The target was the bacterial UPF0102 protein FN1370.

Target sequence: MNTREIGNEYEDKSVEILVKEDYKILERNYQNKFGEIDIIAEKNKEIIFIEVKYRKTNKFGYGYEAVDRRKIMKILKLANYYIQSKKYQDYKIRFDCMSYLGDELDWIKNIVWGDEVGF

Starting binder sequence: MKLSEEDKKILLEKKDKVYEFAEEIGDILFESEDVDEFLERMKELQKDPDFREILRAIFGEEAEGGEDIAIMVSLAMSGKAMAEYIIKKAEQ

The two are predicted to dock like this:
């Protein structure tokens, strides 16, 4: 299974979890001139921009850098553009990472301002 | 957006500030080289009592709560189009 097929599997799993948690899925694999984001979802007038990543073992360190600070700046610009273009100007926004190690999900909420993701 | 009559009055009295902050947030977003610079500039902006009062009028008392929440909410108000939207709602 190649990297794209693995990413698709985790994205599908993430959408299922979000729907079960009563999120409305607004976009999947959204792109604009500033970047890309895996999932955009909404609940209670809060729009959540979600990166889905899977982690390899700590031996390789791969996956732990999927949401680095440079990518966060791109996601902030992407979110600003999306909010204005879709007229969600009075919604709160949040940025999350749904990080998998095998089948174990670590749903890290509010990643832009938090230190919990090693930023 | 549900604005009380008091919130509408605040926004209209500070109309020029609403536009100034919306433009400044946009400048901070697109001029910052990294997240650390972005966060520092946004934190400095939150020291302005007019900024805090406007955020509270738009997003409620929780916008004055944790610094993180206020910064995230203010990102959604960036830009001239957002300022125009806010003012139109206050004029209704």
């Amino acid at each position: 299974m190649n990297t794209r097929e693995i990413g698709n599997e985790y994205e599908d799993k993430s959408v299922e979890i979000l729907v079960k948690e009563d999120y409305k899925i607004l976009e999947r694999n959204y792109q604009n001139k500033f970047g890309e984001i895996d999932i955009i979802a909404e609940k209670n007038k809060e729009i959540i921009f979600i990166e889905v990543k899977y982690r390899k073992t700590n031996k390789f360190g791969y996956g732990y850098e999927a949401v680095d600070r440079r990518k966060i700046m791109k996601i902030l610009k992407l979110a600003n553009y999306y909010i204005q273009s879709k007229k969600y100007q009075d919604y709160k926004i949040r940025f999350d990472c749904m990080s998998y190690l095998g089948d174990e999900l670590d749903w890290i909420k509010n990643i832009v301002w938090g230190d919990e993701v090693g930023f | 957006m549900k604005l009380s009559e008091e919130d509408k009055k605040i926004l209209l009295e500070k109309k020029d500030k609403v536009y100034e902050f919306a433009e400044e947030i946009g400048d901070i977003l697109f001029e910052s080289e990294d997240v650390d610079e972005f966060l520092e500039r946004m934190k400095e902006l939150q020291k302005d009592p007019d900024f805090r009062e406007i955020l509270r009028a738009i997003f409620g008392e929780e916008a004055e709560g944790g610094e993180d929440i206020a910064i995230m909410v203010s990102l959604a108000m960036s830009g001239k189009a957002m300022a125009e939207y806010i003012i139109k709602k206050a004029e209704q």

The structures and binding effects described here, however plausible, were computed and not measured.

## Mutant 1

After the edits L to V at position 29 and M to I at position 72, the binder's predicted affinity was lower. Binder L29, in helix 1, had rested against target L76, K77 and N80, while binder M72 had only grazed the target. The mutant could not be placed reliably, so the cause remained unclear. The starting sequence stayed as the working design.

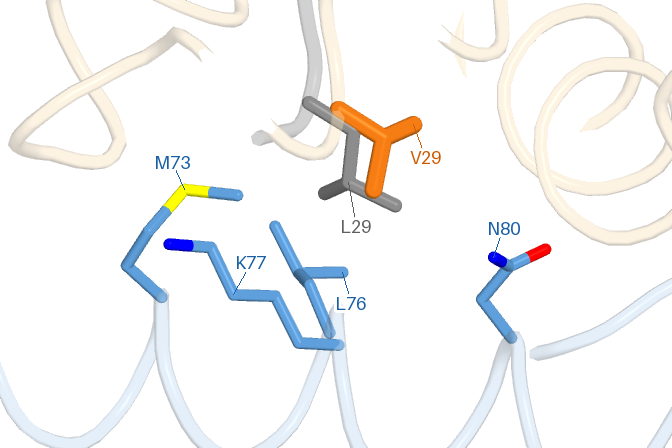
L to V at binder position 29, with the old side chain gray, the new one orange, and target M73, L76, K77 and N80 blue. Here and below, any dashes link polar atoms that lie close in one sampled model; the description keeps to bonds found in a majority of the models.

## Mutant 2

Following V to L at position 35, the target was predicted to be bound better than by the working design. In helix 2, valine had touched target R69, I72 and M73, and leucine kept the first two. The longer side chain may have reseated the binder: its S32 gained a backbone hydrogen bond to target K77, while its M1 left target D90. The edit was kept.

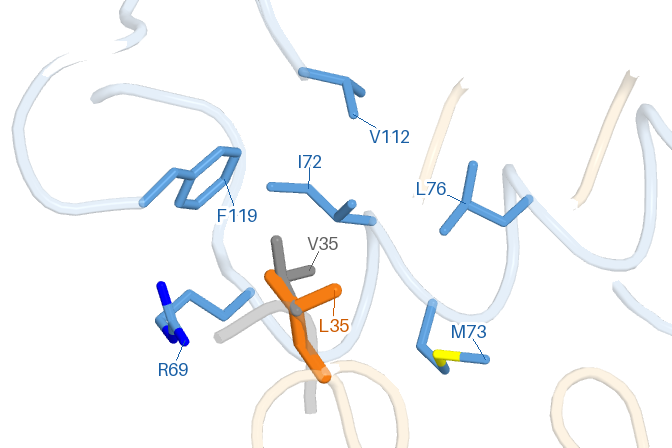
V to L at position 35, with target R69, I72, M73, L76, V112 and F119.

## Mutant 3

Once L to Y at position 29 and M to V at position 72 were in the sequence, expected affinity was far lower. Binder L29 had lain against target K77 and N80, whereas binder M72 had no stable partner. An aromatic ring may have been too bulky at 29, but there was no dependable model to check this against. Both edits were dropped.

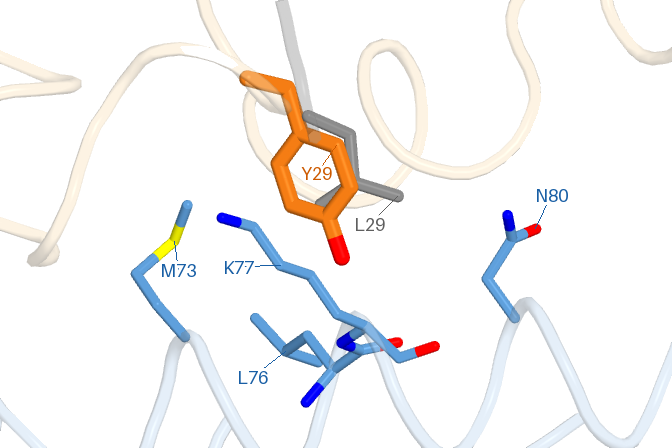
L to Y at position 29, with target M73, L76, K77 and N80.

## Mutant 4

The binder was altered by L to H at position 29 and D to L at position 34, and its modelled grip loosened greatly. Histidine put a polar ring where leucine had met target K77 and N80, and the binder's loop lost an aspartate that had brushed target M73. No clear binding arrangement emerged, and neither edit was kept.

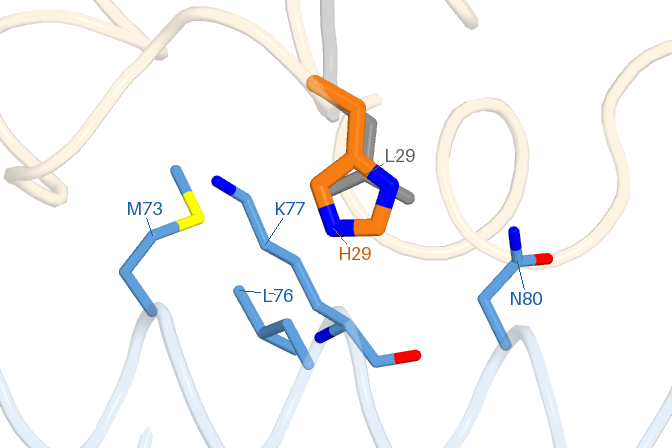
L to H at position 29, with target M73, L76, K77 and N80.

## Mutant 5

After D to N at both positions 34 and 36, predicted affinity was much lower, and the pair was discarded. Binder D36 had formed a salt bridge with target R69, which neutral asparagine cannot do. That loss was a likely cause, although two charges went at once and the mutant's placement was uncertain.

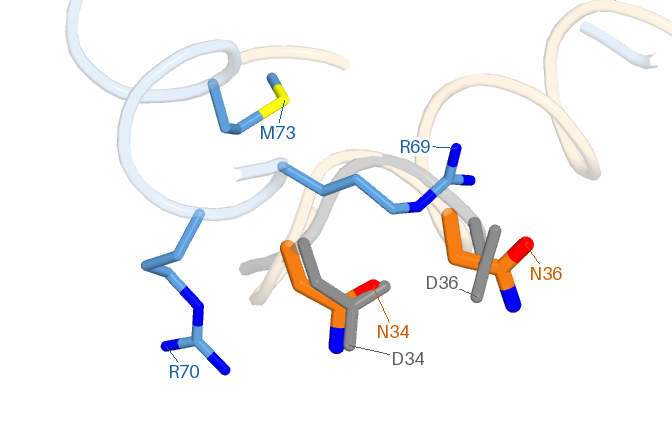
D to N at positions 34 and 36, overlaid on the earlier pose, with target R69, R70 and M73.

## Mutant 6

Following L to E at position 35, the target was expected to be bound far worse than by the working design. Leucine had nestled against target R69 and I72, and glutamate gave no trustworthy complex. Despite the nearby arginine, this spot appeared to need nonpolar packing more than a negative charge. Leucine stayed.

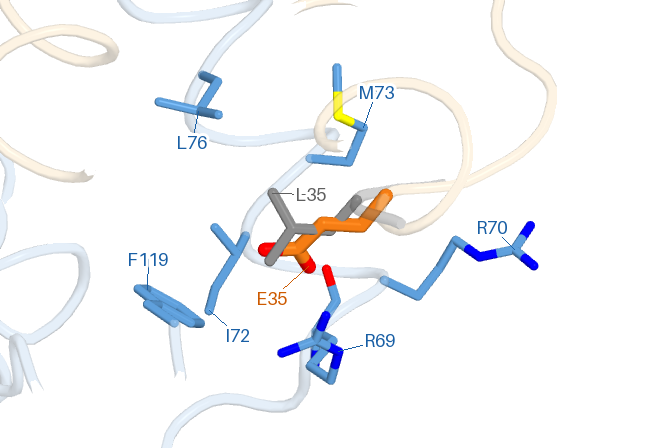
L to E at position 35, overlaid on the earlier pose, with target R69, R70, I72 and M73.

## Mutant 7

With L to V at position 35 and D to N at position 68 in the sequence, computed affinity was about unchanged. Valine still reached target R69 and I72, but asparagine lost the aspartate's contact with target W113. The binder shifted, and its E62 formed a salt bridge with target K92. Since valine had been the poorer residue at 35, the edit at 68 may have compensated. The working design stayed as it was.

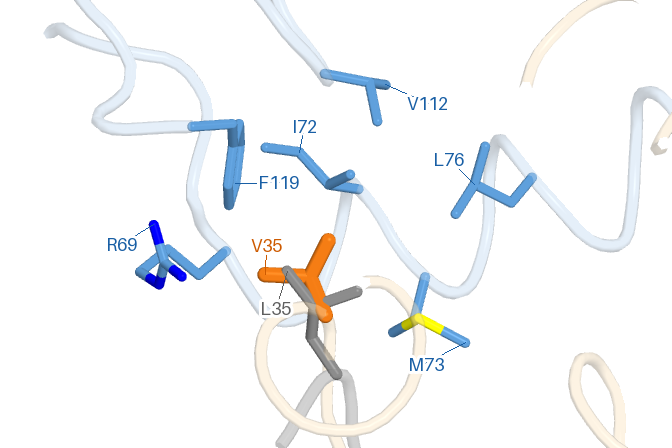
L to V at position 35, with target R69, I72, M73 and L76.

## Mutant 8

The binder was altered by E to L at position 67, which sharply loosened its predicted grip. Binder E67, in helix 4, had only skimmed target F119, and the mutant found no reliable placement, so the contacts did not explain the loss. The charge may have mattered, and glutamate was retained.

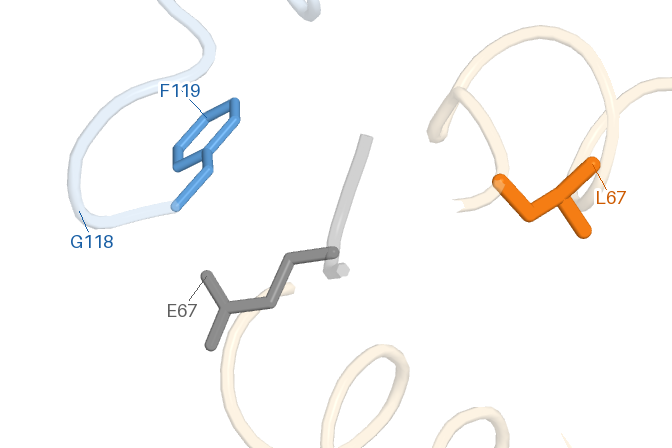
E to L at position 67, overlaid on the earlier pose, with target G118 and F119.

## Mutant 9

After A to K at position 76, predicted affinity was higher. Alanine, in helix 4, had made no lasting contact, whereas lysine hydrogen-bonded to the backbone of target Q89 and Y91. Its length and terminal amine probably suited this target loop, since loops often leave carbonyl groups free to accept such bonds. This mutant became the working design.

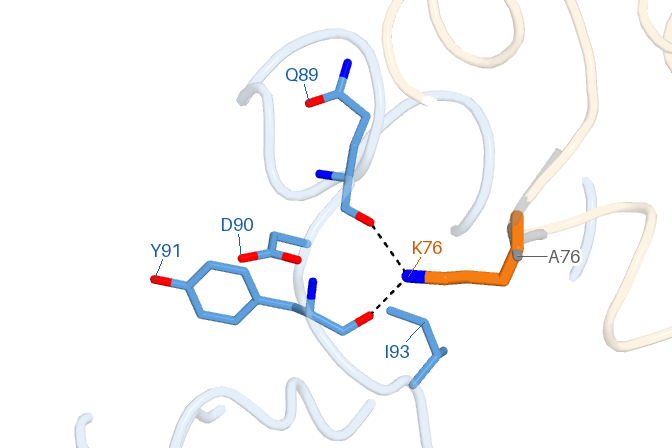
A to K at position 76, with target Q89, D90, Y91 and I93.

## Mutant 10

Following L to P at position 75, modelled binding was worse than for the working design. Leucine had spanned target L76, A79 and N80 in a helix and I93 and F95 in a strand. Proline made a backbone hydrogen bond to target N80 but no longer reached L76 or F95, and it may also have strained binder helix 4. It was not kept.

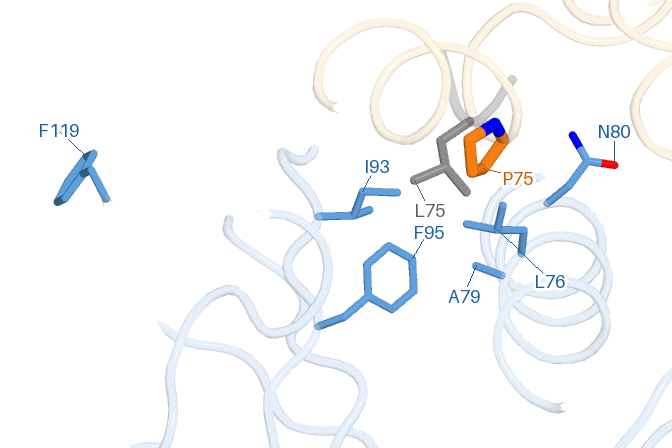
L to P at position 75, with target L76, A79, N80, I93 and F95.

## Mutant 11

Once L to Q at position 29 and D to L at position 68 were in place, expected affinity was far lower. Binder L29 had leaned on target K77 and N80, and binder D68 on target W113. Polar glutamine may have been a poor substitute for leucine, but the complex was too uncertain to interpret and neither edit was tested alone. Both were dropped.

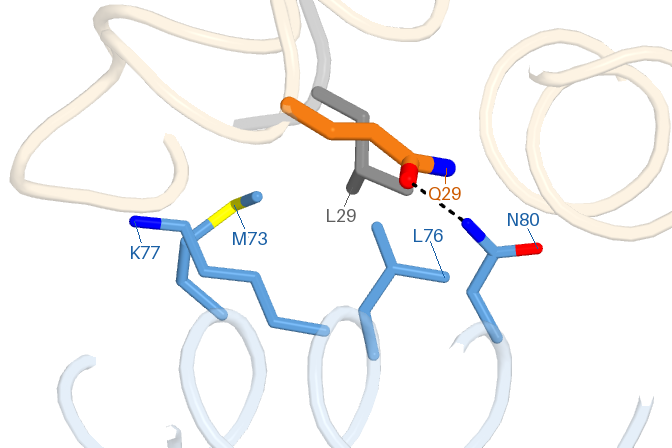
L to Q at position 29, with target M73, L76, K77 and N80.

## Mutant 12

The binder was altered by I to M at position 69, leaving its computed grip much as it was. Isoleucine had lightly touched target V117, and methionine found no steady partner, suggesting that the position lay at the rim of the interface. The working design was unchanged.

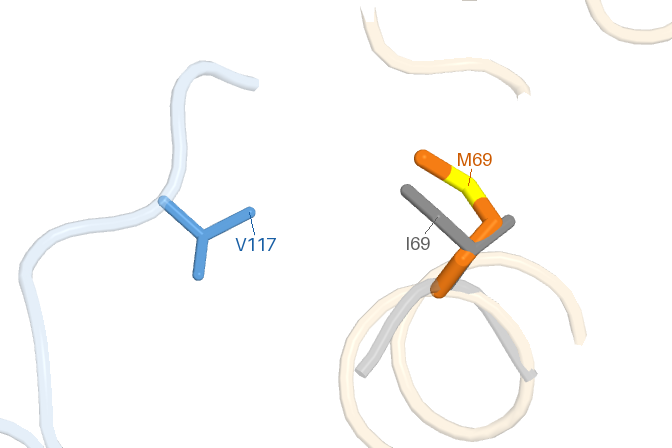
I to M at position 69, with target V117.

## Mutant 13

After S to L at position 74 and L to H at position 75, predicted affinity was far lower. The binder shifted, and its new L74 met target L76. Histidine left target L76, A79, N80 and F95 and hydrogen-bonded to the backbone of target Y88, Q89 and Y91. These polar bonds apparently could not replace the lost packing, though either edit could have contributed. Neither was kept.

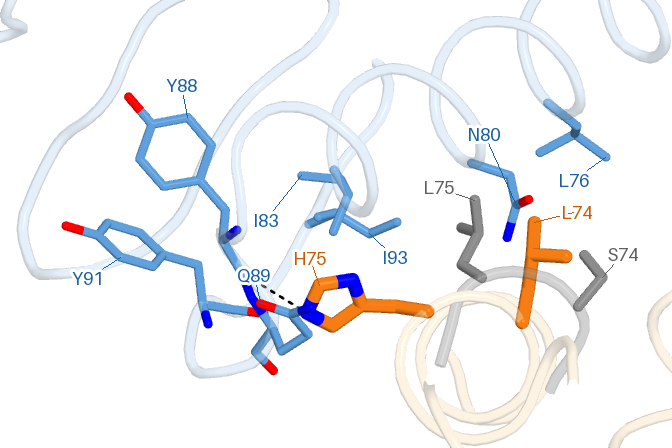
S to L at position 74 and L to H at position 75, with target L76, N80, I83, Y88, Q89, Y91 and I93.

## Mutant 14

Following L to I at position 29 and F to Y at position 30, the target was predicted to be bound better than by the working design. Isoleucine preserved the contacts with target K77 and N80. Tyrosine kept the ring against target F34, K77 and N80, and added hydrogen bonds to N80 and the backbone of target Y81. Its hydroxyl offered a plausible explanation, but the edits were not separated. Both were carried forward.

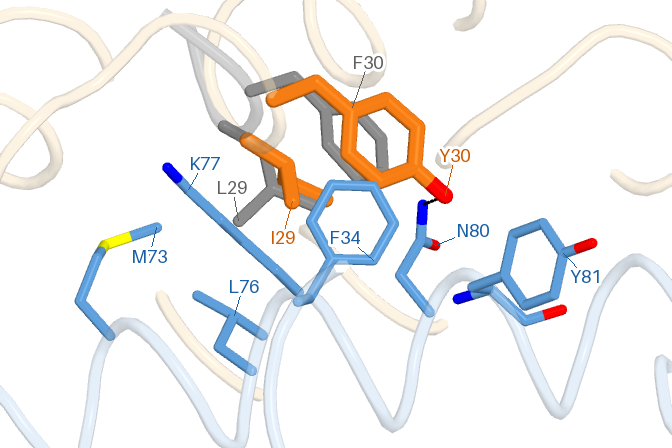
L to I at position 29 and F to Y at position 30, with target F34, K77, N80 and Y81.

## Mutant 15

Once L to F at position 75 was in the sequence, modelled affinity was lower. Phenylalanine touched target L76, N80 and I93, but lost leucine's contacts with target A79, F95 and W113. Binder Y30 also lost its hydrogen bonds to target N80 and Y81. The ring was probably too large to settle in without disturbing its neighbours, and leucine stayed.

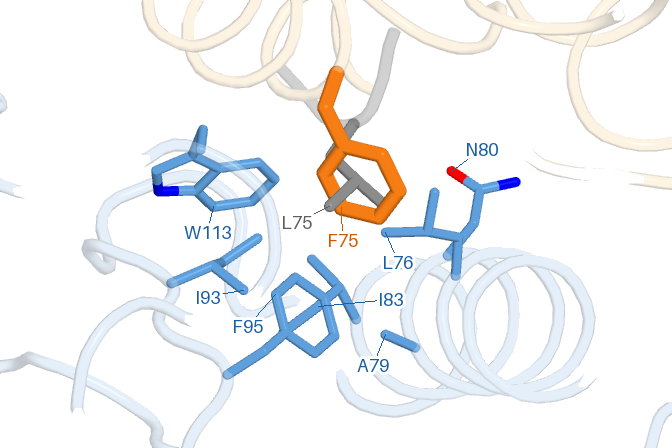
L to F at position 75, with target L76, A79, N80, I93, F95 and W113.

## Mutant 16

The binder was altered by D to G at position 68 and I to M at position 69, and its predicted grip tightened. Aspartate had touched target W113 and made a backbone hydrogen bond to it, while glycine only brushed target V112 and W113. Methionine kept isoleucine's contact with target F119 but not V117. These sparser contacts did not explain the gain. Methionine alone had been neutral in an earlier background, hinting at the glycine or the combination. Both edits were kept.

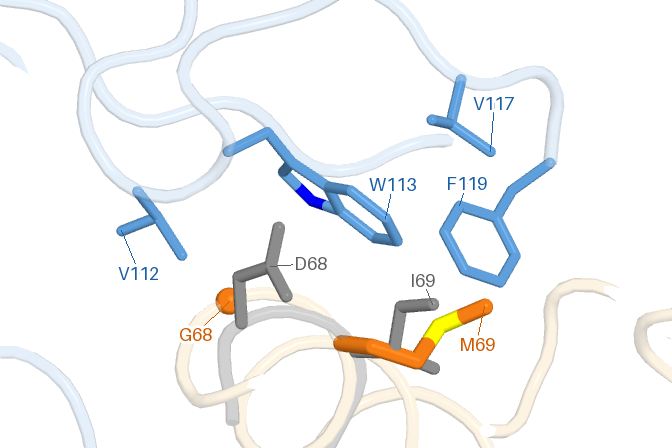
D to G at position 68 and I to M at position 69, with target V112, W113, V117 and F119.

## The final design

Mutant 16 was the best design overall, with far better predicted binding than the start. It differed from the start in carrying I29, Y30, L35, G68, M69 and K76, and its interface was modelled with confidence.

Final binder sequence: MKLSEEDKKILLEKKDKVYEFAEEIGDIIYESEDLDEFLERMKELQKDPDFREILRAIFGEEAEGGEGMAIMVSLKMSGKAMAEYIIKKAEQ

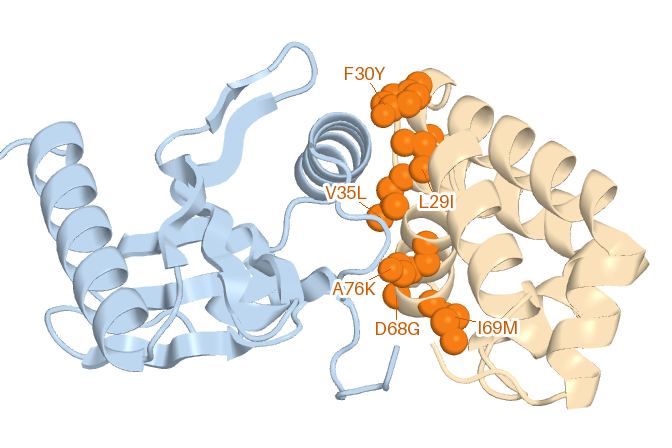
The final complex, with the target pale blue, the binder pale orange, and side chains that differ from the start as orange spheres.

## What the target wanted

At the centre, the predictions favoured leucine at binder position 75, bridging target L76, A79, N80, I93 and F95. Binder I71 and M72 extended this nonpolar surface toward target V112, W113 and F119. Lysine was preferred at binder position 76, where it reached the backbone of target Q89 and Y91, as was glycine at 68 together with methionine at 69.

Along the target's helix, the predictions favoured leucine or isoleucine at binder position 29 and an aromatic ring at 30, with isoleucine and tyrosine the best pair tried against target K77 and N80. They also favoured leucine at binder position 35 and acidic residues at 36 and 67, both of which formed salt bridges with target R69 in the final model.

The predictions argued against glutamate at binder position 35, leucine at 67, and proline or phenylalanine at 75. On the weaker evidence of paired edits, they also argued against histidine at 75, against valine, tyrosine, histidine or glutamine at 29, and against neutralising the aspartates at 34 and 36.